Researcher: What catches my eye on this target is a loop tyrosine that sits among greasy helix residues. The target is a DUF507 domain-containing protein from Nitrospirota, and the binder is a nanobody. Here are both chains, numbered sequentially from their first residue.

Target: MRLAKERVHHMAESVIARLHELGYLEVTGDRKALRDSLEQTMTEELAVEDRLNAEVRRMMQPYERQIEQGQVDYQKMFTMIKQKLVRERGIIL

Starting nanobody: QVKLQESGGGLVQPGESLTLSCAVSVRVSSIDIMGWYRQAPGKQREMVASIMSADYINYLDSVKGRFTVSRDNTKNTVKLQMNSLKPEDTAIYYCNAYLVTSTKIELYWGQGTQVTVSS

In silico complex, binder last:
Amino acid sequence: MRLAKERVHHMAESVIARLHELGYLEVTGDRKALRDSLEQTMTEELAVEDRLNAEVRRMMQPYERQIEQGQVDYQKMFTMIKQKLVRERGIIL
Amino acid sequence: QVKLQESGGGLVQPGESLTLSCAVSVRVSSIDIMGWYRQAPGKQREMVASIMSADYINYLDSVKGRFTVSRDNTKNTVKLQMNSLKPEDTAIYYCNAYLVTSTKIELYWGQGTQVTVSS
Repeated sequence: MRLAKERVHHMAESVIARLHELGYLEVTGDRKALRDSLEQTMTEELAVEDRLNAEVRRMMQPYERQIEQGQVDYQKMFTMIKQKLVRERGIIL
Repeated sequence: QVKLQESGGGLVQPGESLTLSCAVSVRVSSIDIMGWYRQAPGKQREMVASIMSADYINYLDSVKGRFTVSRDNTKNTVKLQMNSLKPEDTAIYYCNAYLVTSTKIELYWGQGTQVTVSS
């Protein structure tokens, strides 16, 4: 799993700030607990993406030579497969 | 169990045109990558054209500007328009299809159609 702790922390803070701005969040003594819980959830969701990426790479491995010979951009095919699996499985990335 | 059947091959003179068709047993829009390949006597099979579900299209450099691949949803086929044919285009032409399932990629081939451009 690839983690950018400062990026995940910043995203969690941004979500909290937006919820407060919209009036969905009261500032209380549990702001740190909410932030930590959100950060934990975001970290777990990034692990989902890492596993999905590895799965797509495994699916493509038997055909790597044919894909290269077909002059199909590996990254374009990777992205198409990943997006298809995200849609079919209902994954939120 | 996607079935592919090529048609439209034949004998032509240099400079003439042919249209190859690949009939598909499933909706052509449900296939993720379709391609045309060719194999000349004594040579390895090579990609001629490919088309993805997002309409990303690639061509072999030697056929760019002469060949056009397209999907025909009305006839449920993939077509290869071949213009300005040259003797070096002589080969058996195959269509193929990649289908991405929930767990794997499946690859299907047609039986091929002969294209001969007289020298």

Which residue is that tyrosine, and what surrounds it?

Modeller: It is the target's Y63. In the starting model, three side chains from the binder's CDR3 loop lie against it: Y98, I105 and L107. Nearby, the target's M59, M77, M80 and I81 form a greasy surface, edged by the lysines K76 and K84. The binder's I33 and M52 rest on the methionines, and its D32 forms a salt bridge with K84. All of this, the poses as well as every verdict on binding, comes from structure prediction; nothing has been tested at the bench.

Researcher: Start with S30N, in CDR1. S30 only grazes the target's K84. Will S30N let the binder engage the target more strongly?

Modeller: No, about as strongly, by prediction. The working design stays as it is. N30 has no lasting contact with the target, so one small polar residue probably replaces another at the rim without consequence.

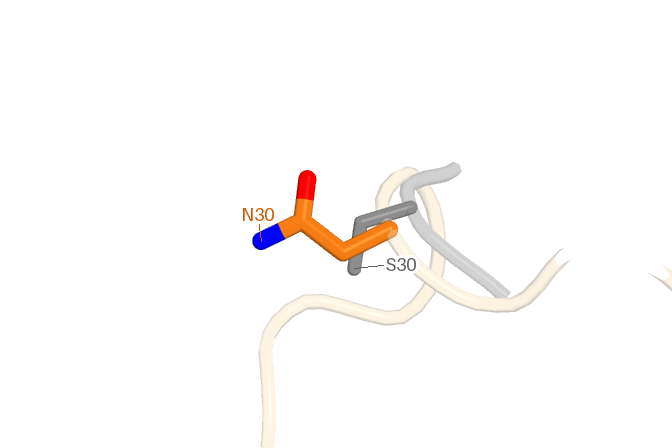
S30N in close-up, with the old side chain gray, the new one orange and target residues in blue, though none lies close enough to be drawn. In every panel, a dashed line is a polar contact in that particular model; the text follows the consensus of the predictions, so the two can differ.

Researcher: Next is S102V in CDR3. The backbone of S102 hydrogen-bonds to the target's R89. What's the binding verdict on S102V?

Modeller: Indifferent: no real change is predicted, and S102 stays. V102 keeps the same backbone bond, which doesn't depend on the side chain, and that may be why the swap is neutral. Elsewhere in the model, I33 reaches the target's V72, while the side chains of Y37 and S50 hydrogen-bond to Q71, S50 to its backbone.

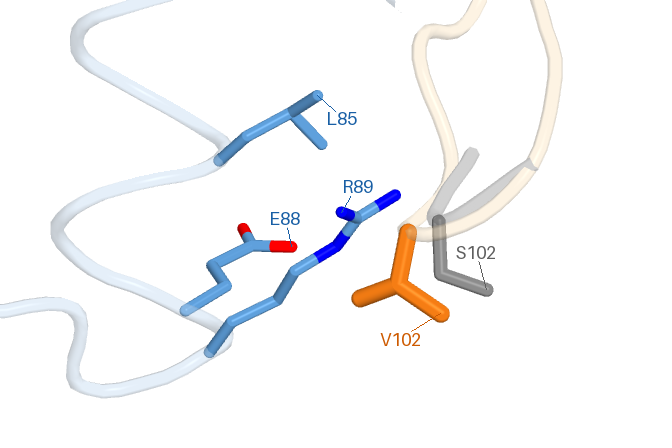
S102V in close-up, with the target's L85, E88 and R89.

Researcher: Back to position 30, where the serine only skims K84. Is the S30Y variant worse at binding than the working design?

Modeller: No, they're predicted to be comparable, so the serine stays. Y30 also just brushes K84. With asparagine and tyrosine both neutral here, the position seems to lie too far out for its side chain to matter much.

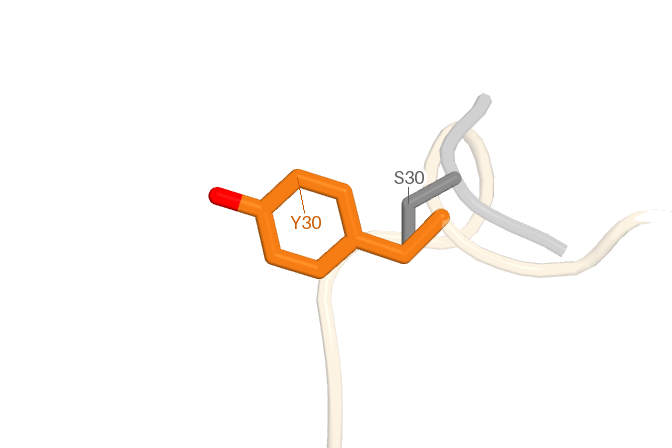
S30Y in close-up, with no target residue near enough to be drawn.

Researcher: Now I33T, also in CDR1. I33 lies against the target's M77 and M80. Does I33T leave binding intact?

Modeller: No, it is predicted to impair binding severely, and I33 stays. The model gives no pose reliable enough to read T33's contacts. A likely reason is that threonine is smaller and more polar than isoleucine, a poor match for two methionines.

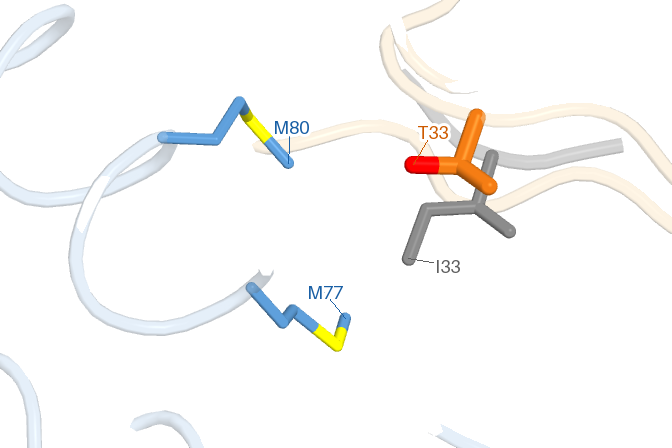
I33T in close-up, with the target's M77 and M80.

Researcher: The same isoleucine, on the same two methionines, can also become an acid. I'd welcome your opinion on whether I33D pushes the affinity of the binder up or down.

Modeller: Down, and by a large margin in the predictions. The working design is unchanged. Again the pose is too uncertain to list contacts, but a negative charge facing greasy side chains is a plausible cause.

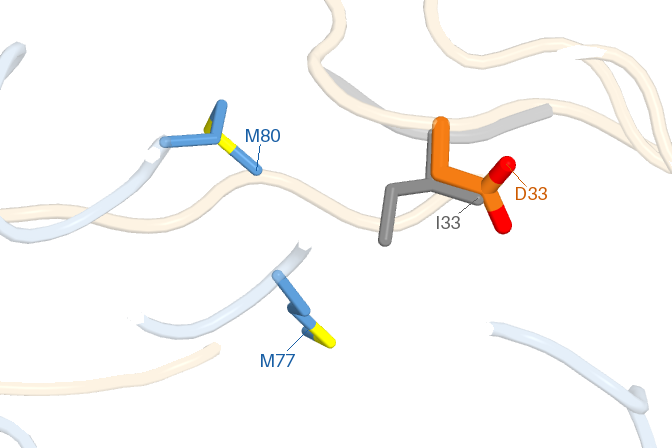
I33D in close-up, the variant laid onto the earlier design's pose, with the target's M77 and M80.

Researcher: V100R is in CDR3. V100 sits against the target's M80, I81 and K84, and its backbone hydrogen-bonds to K84. Should I prioritize V100R when choosing which binders to make?

Modeller: No, deprioritize it; binding is predicted to fall sharply, and V100 stays. There is no trustworthy pose to show where R100 goes. Arginine is long and positively charged, so it probably suits neither the greasy neighbours nor the lysine.

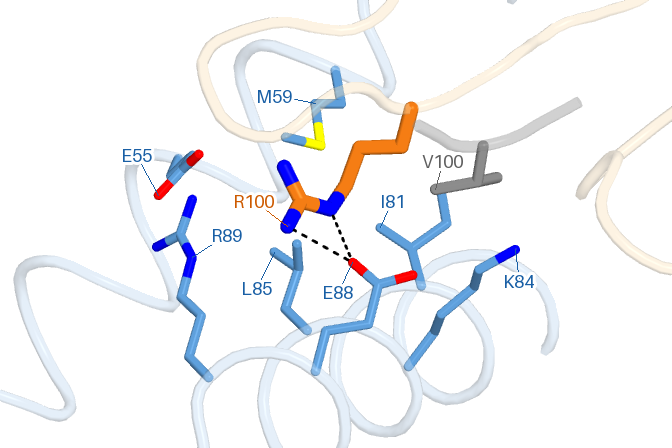
V100R in close-up, with the target's E55, M59, I81, K84, L85, E88 and R89.

Researcher: K104P is in the same loop, where K104 makes only a glancing contact with the target's M59. Will K104P let the binder engage the target more strongly?

Modeller: No, much less strongly, according to the model, so K104 stays. The lost contact was slight, and the variant's pose is unreliable. Proline restricts the backbone, so it may disturb the loop that carries the neighbouring I105.

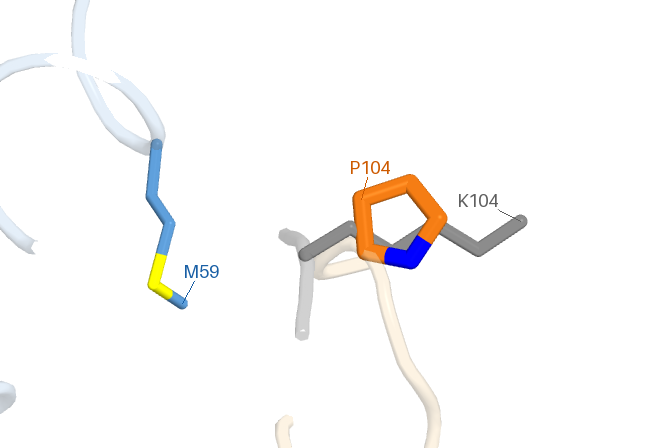
K104P in close-up, the variant laid onto the earlier design's pose, with the target's M59.

Researcher: In CDR2, N58 has no lasting contact with the target. What's the binding verdict on N58G?

Modeller: Unfavorable: weaker binding is predicted, though not a collapse. The working design keeps N58. G58 touches nothing either, so the contacts don't account for the loss. Glycine's extra backbone freedom is one possible cause.

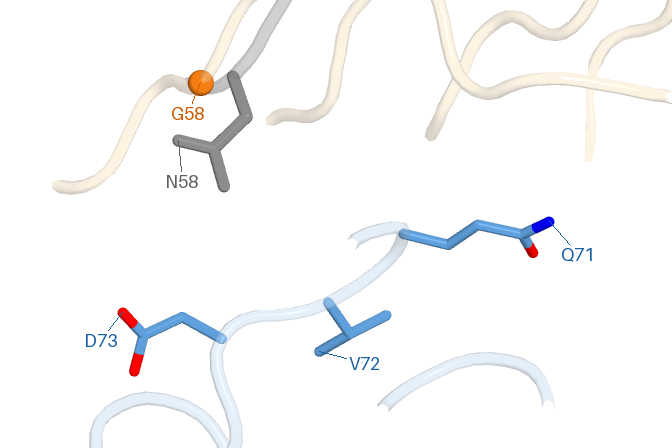
N58G in close-up, with the target's Q71, V72 and D73.

Researcher: Y98 brings us back to the target's tyrosine: it lies on Y63 and M77. Is the Y98K variant worse at binding than the working design?

Modeller: Yes, it is predicted to be worse, and Y98 stays. K98 still lies along Y63 but loses M77. Swapping an aromatic ring for a charged chain probably costs greasy contact.

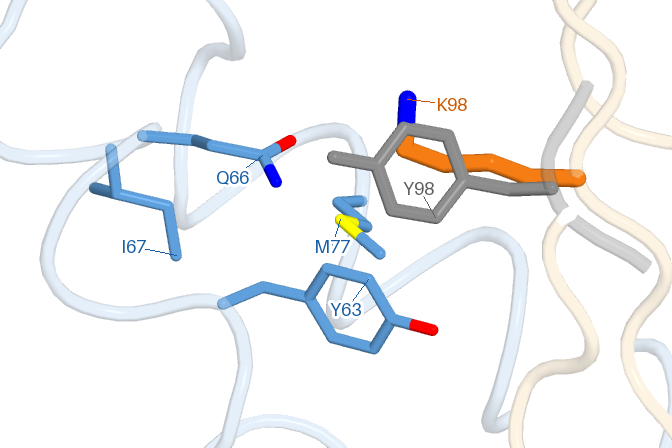
Y98K in close-up, with the target's Y63, Q66, I67 and M77.

Researcher: I105 is the most buried-looking of the CDR3 residues, touching the target's M59, M60, Y63, M77 and I81, with a backbone hydrogen bond to Y63. Does I105V leave binding intact?

Modeller: Yes, and it is predicted to improve it. I105V is carried forward, and the working design now has V105. The valine keeps M59, Y63, M77 and the backbone bond, but drops M60 and I81. Fewer contacts don't explain a gain; perhaps the smaller side chain fits with less crowding.

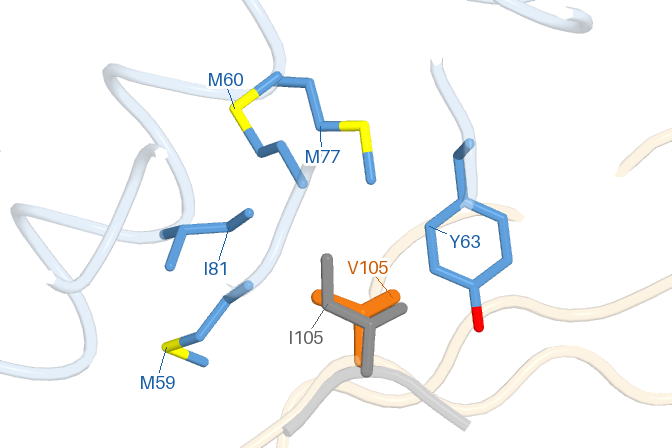
I105V in close-up, with the target's M59, M60, Y63, M77 and I81.

Researcher: With V105 in place, N58 again, still without a lasting contact. I'd welcome your opinion on whether N58S pushes the affinity of the binder up or down.

Modeller: Neither direction, it seems, from the predictions, so N58 stays. S58 just grazes the target's K76, and the side chain of Y37 gains a hydrogen bond to the backbone of Q71. Since serine is tolerated, the asparagine side chain itself is probably not essential.

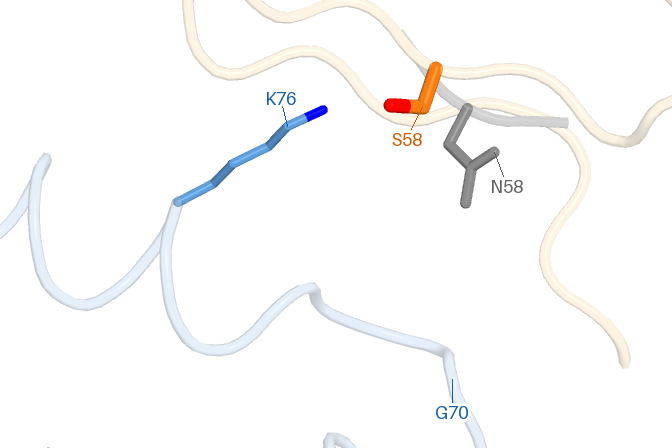
N58S in close-up, with the target's G70 and K76.

Researcher: V28T is in CDR1, and V28 has no lasting contact with the target. Should I prioritize V28T when choosing which binders to make?

Modeller: No, deprioritize it; binding is predicted to fall, and V28 stays. T28 makes no lasting contact either, so nothing at the interface explains the drop. An effect within the nanobody itself is possible, but the model doesn't show one.

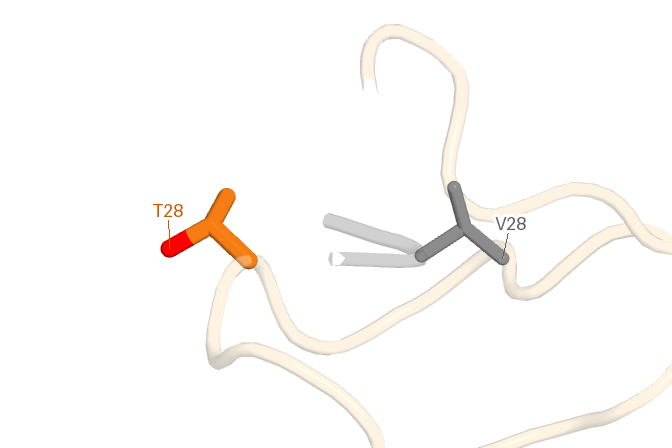
V28T in close-up, the old binder laid onto the new pose, with no target residue near enough to be drawn.

Researcher: Position 33 once more, where the isoleucine sits on M77 and M80. Will I33S let the binder engage the target more strongly?

Modeller: No, far less strongly, by prediction, and I33 remains. The pose is too doubtful to read contacts for S33. Serine, like threonine and aspartate, offers too little greasy surface, which probably explains why all three are predicted to do so badly here.

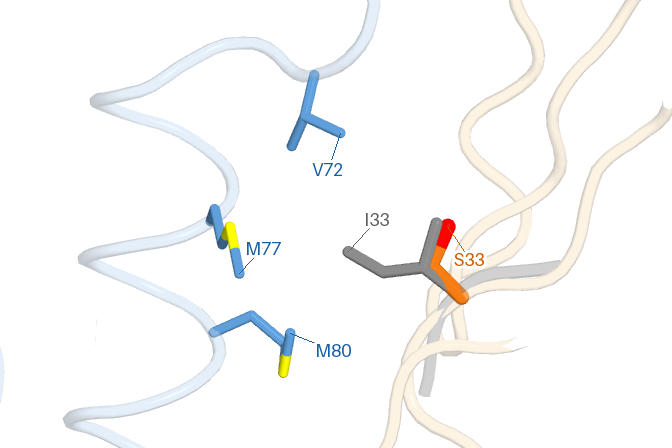
I33S in close-up, the variant laid onto the earlier design's pose, with the target's V72, M77 and M80.

Researcher: Y98F removes only a hydroxyl. In the working design, Y98 touches the target's Y63, V72 and M77. What's the binding verdict on Y98F?

Modeller: Favorable: predicted stronger binding. The working design now carries F98 along with V105. F98 keeps Y63 and M77, and meets Q66 and Q71 in place of V72. Elsewhere, I33 reaches V72, M47 touches Q69, and the backbone of R45 hydrogen-bonds to Q69. Keeping the ring while shedding a polar group probably suits this greasy spot, in line with the loss seen with lysine.

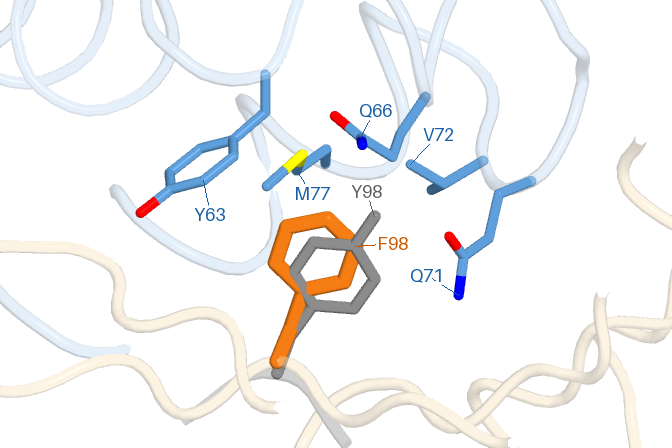
Y98F in close-up, with the target's Y63, Q66, Q71, V72 and M77.

Researcher: G35 has no side chain to speak of and only skims the target's Q71. Is the G35R variant worse at binding than the working design?

Modeller: Yes, it is predicted to be much worse, so G35 stays. R35 does make contacts: its side chain hydrogen-bonds to the backbone of Q66 and I67 and lies against I67 and G70. I33 gains M77 and F98 gains I67, but I33 loses V72 and Y37 loses its hold on Q71. The bulky arginine probably displaces its neighbours, at more cost than its own bonds repay.

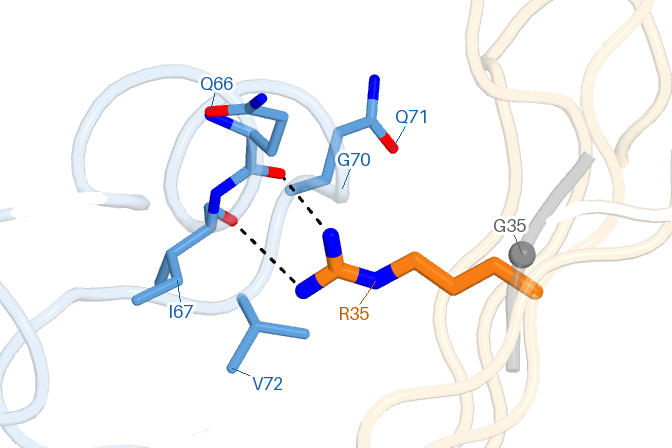
G35R in close-up, with the target's Q66, I67, G70, Q71 and V72.

Researcher: M52, in CDR2, rests on the target's K76 and M80. Does M52D leave binding intact?

Modeller: No, it is predicted to impair binding badly, and M52 stays. D52 merely skims K76 and M80, and the whole pose shifts. W109 gains a hydrogen bond to Q66, while I33 loses V72, Y37 its bond to Q71 and R45 its bond to Q69. Aspartate's charge might have suited K76, but losing methionine's greasy bulk probably matters more.

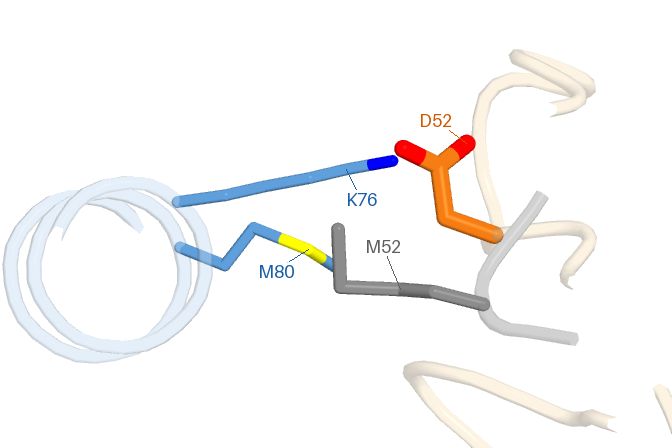
M52D in close-up, with the target's K76 and M80.

Researcher: E106 lightly touches the target's Y63. I'd welcome your opinion on whether E106L pushes the affinity of the binder up or down.

Modeller: Neither direction, it seems, in the model, so E106 stays. L106 has the same light touch on Y63. The side chain probably contributes little here, charged or greasy.

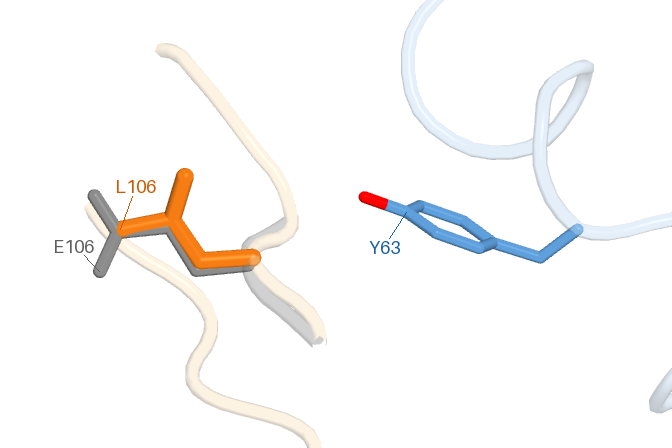
E106L in close-up, with the target's Y63.

Researcher: And I57L, in CDR2, where I57 has no lasting contact with the target? Should I prioritize it when choosing which binders to make?

Modeller: No particular reason; binding is predicted to be unchanged, and I57 stays. L57 makes no lasting contact either, and the two side chains are alike in size and greasiness.

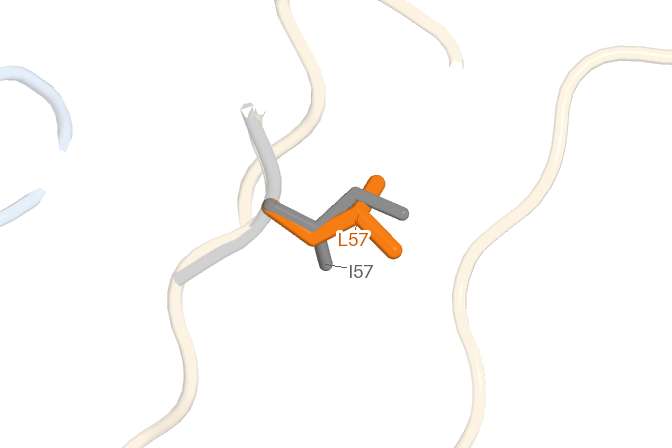
I57L in close-up, with no target residue near enough to be drawn.

Researcher: So where does the working design end up?

Modeller: With two substitutions, I105V and Y98F. Together they are predicted to bind far better than the start, on an interface modelled with moderate confidence.

Final nanobody: QVKLQESGGGLVQPGESLTLSCAVSVRVSSIDIMGWYRQAPGKQREMVASIMSADYINYLDSVKGRFTVSRDNTKNTVKLQMNSLKPEDTAIYYCNAFLVTSTKVELYWGQGTQVTVSS

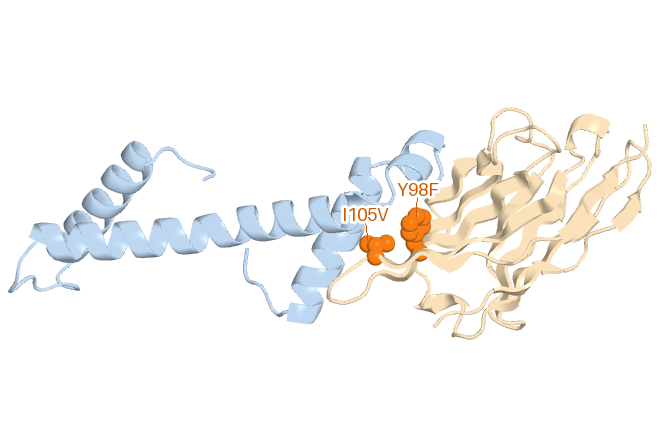
The whole final complex, with the target pale blue, the binder pale orange and the side chains that differ from the start, F98 and V105, as orange spheres.

Researcher: What does this target want from a binder, then?

Modeller: The predictions favor greasy side chains over its methionines. Position 33 seems to need one: isoleucine holds up, while threonine, serine and aspartate are all predicted to cost a great deal. M52 and V100 seem to follow the same rule, though each was tried with only one charged replacement. Around Y63, position 98 favors an aromatic ring, phenylalanine over tyrosine and either over lysine, and position 105 favors valine over isoleucine.

Researcher: And at the edges?

Modeller: D32 keeps its salt bridge with the target's K84, and Y37 and S50 hydrogen-bond to Q71; they look worth keeping, but none was varied. The predictions advise against arginine at 35, proline at 104, glycine at 58 and threonine at 28, the last two for reasons the contacts don't show. Positions 30, 57, 102 and 106 tolerated what was tried, so they offer room for change, but no substitution there is predicted to improve binding.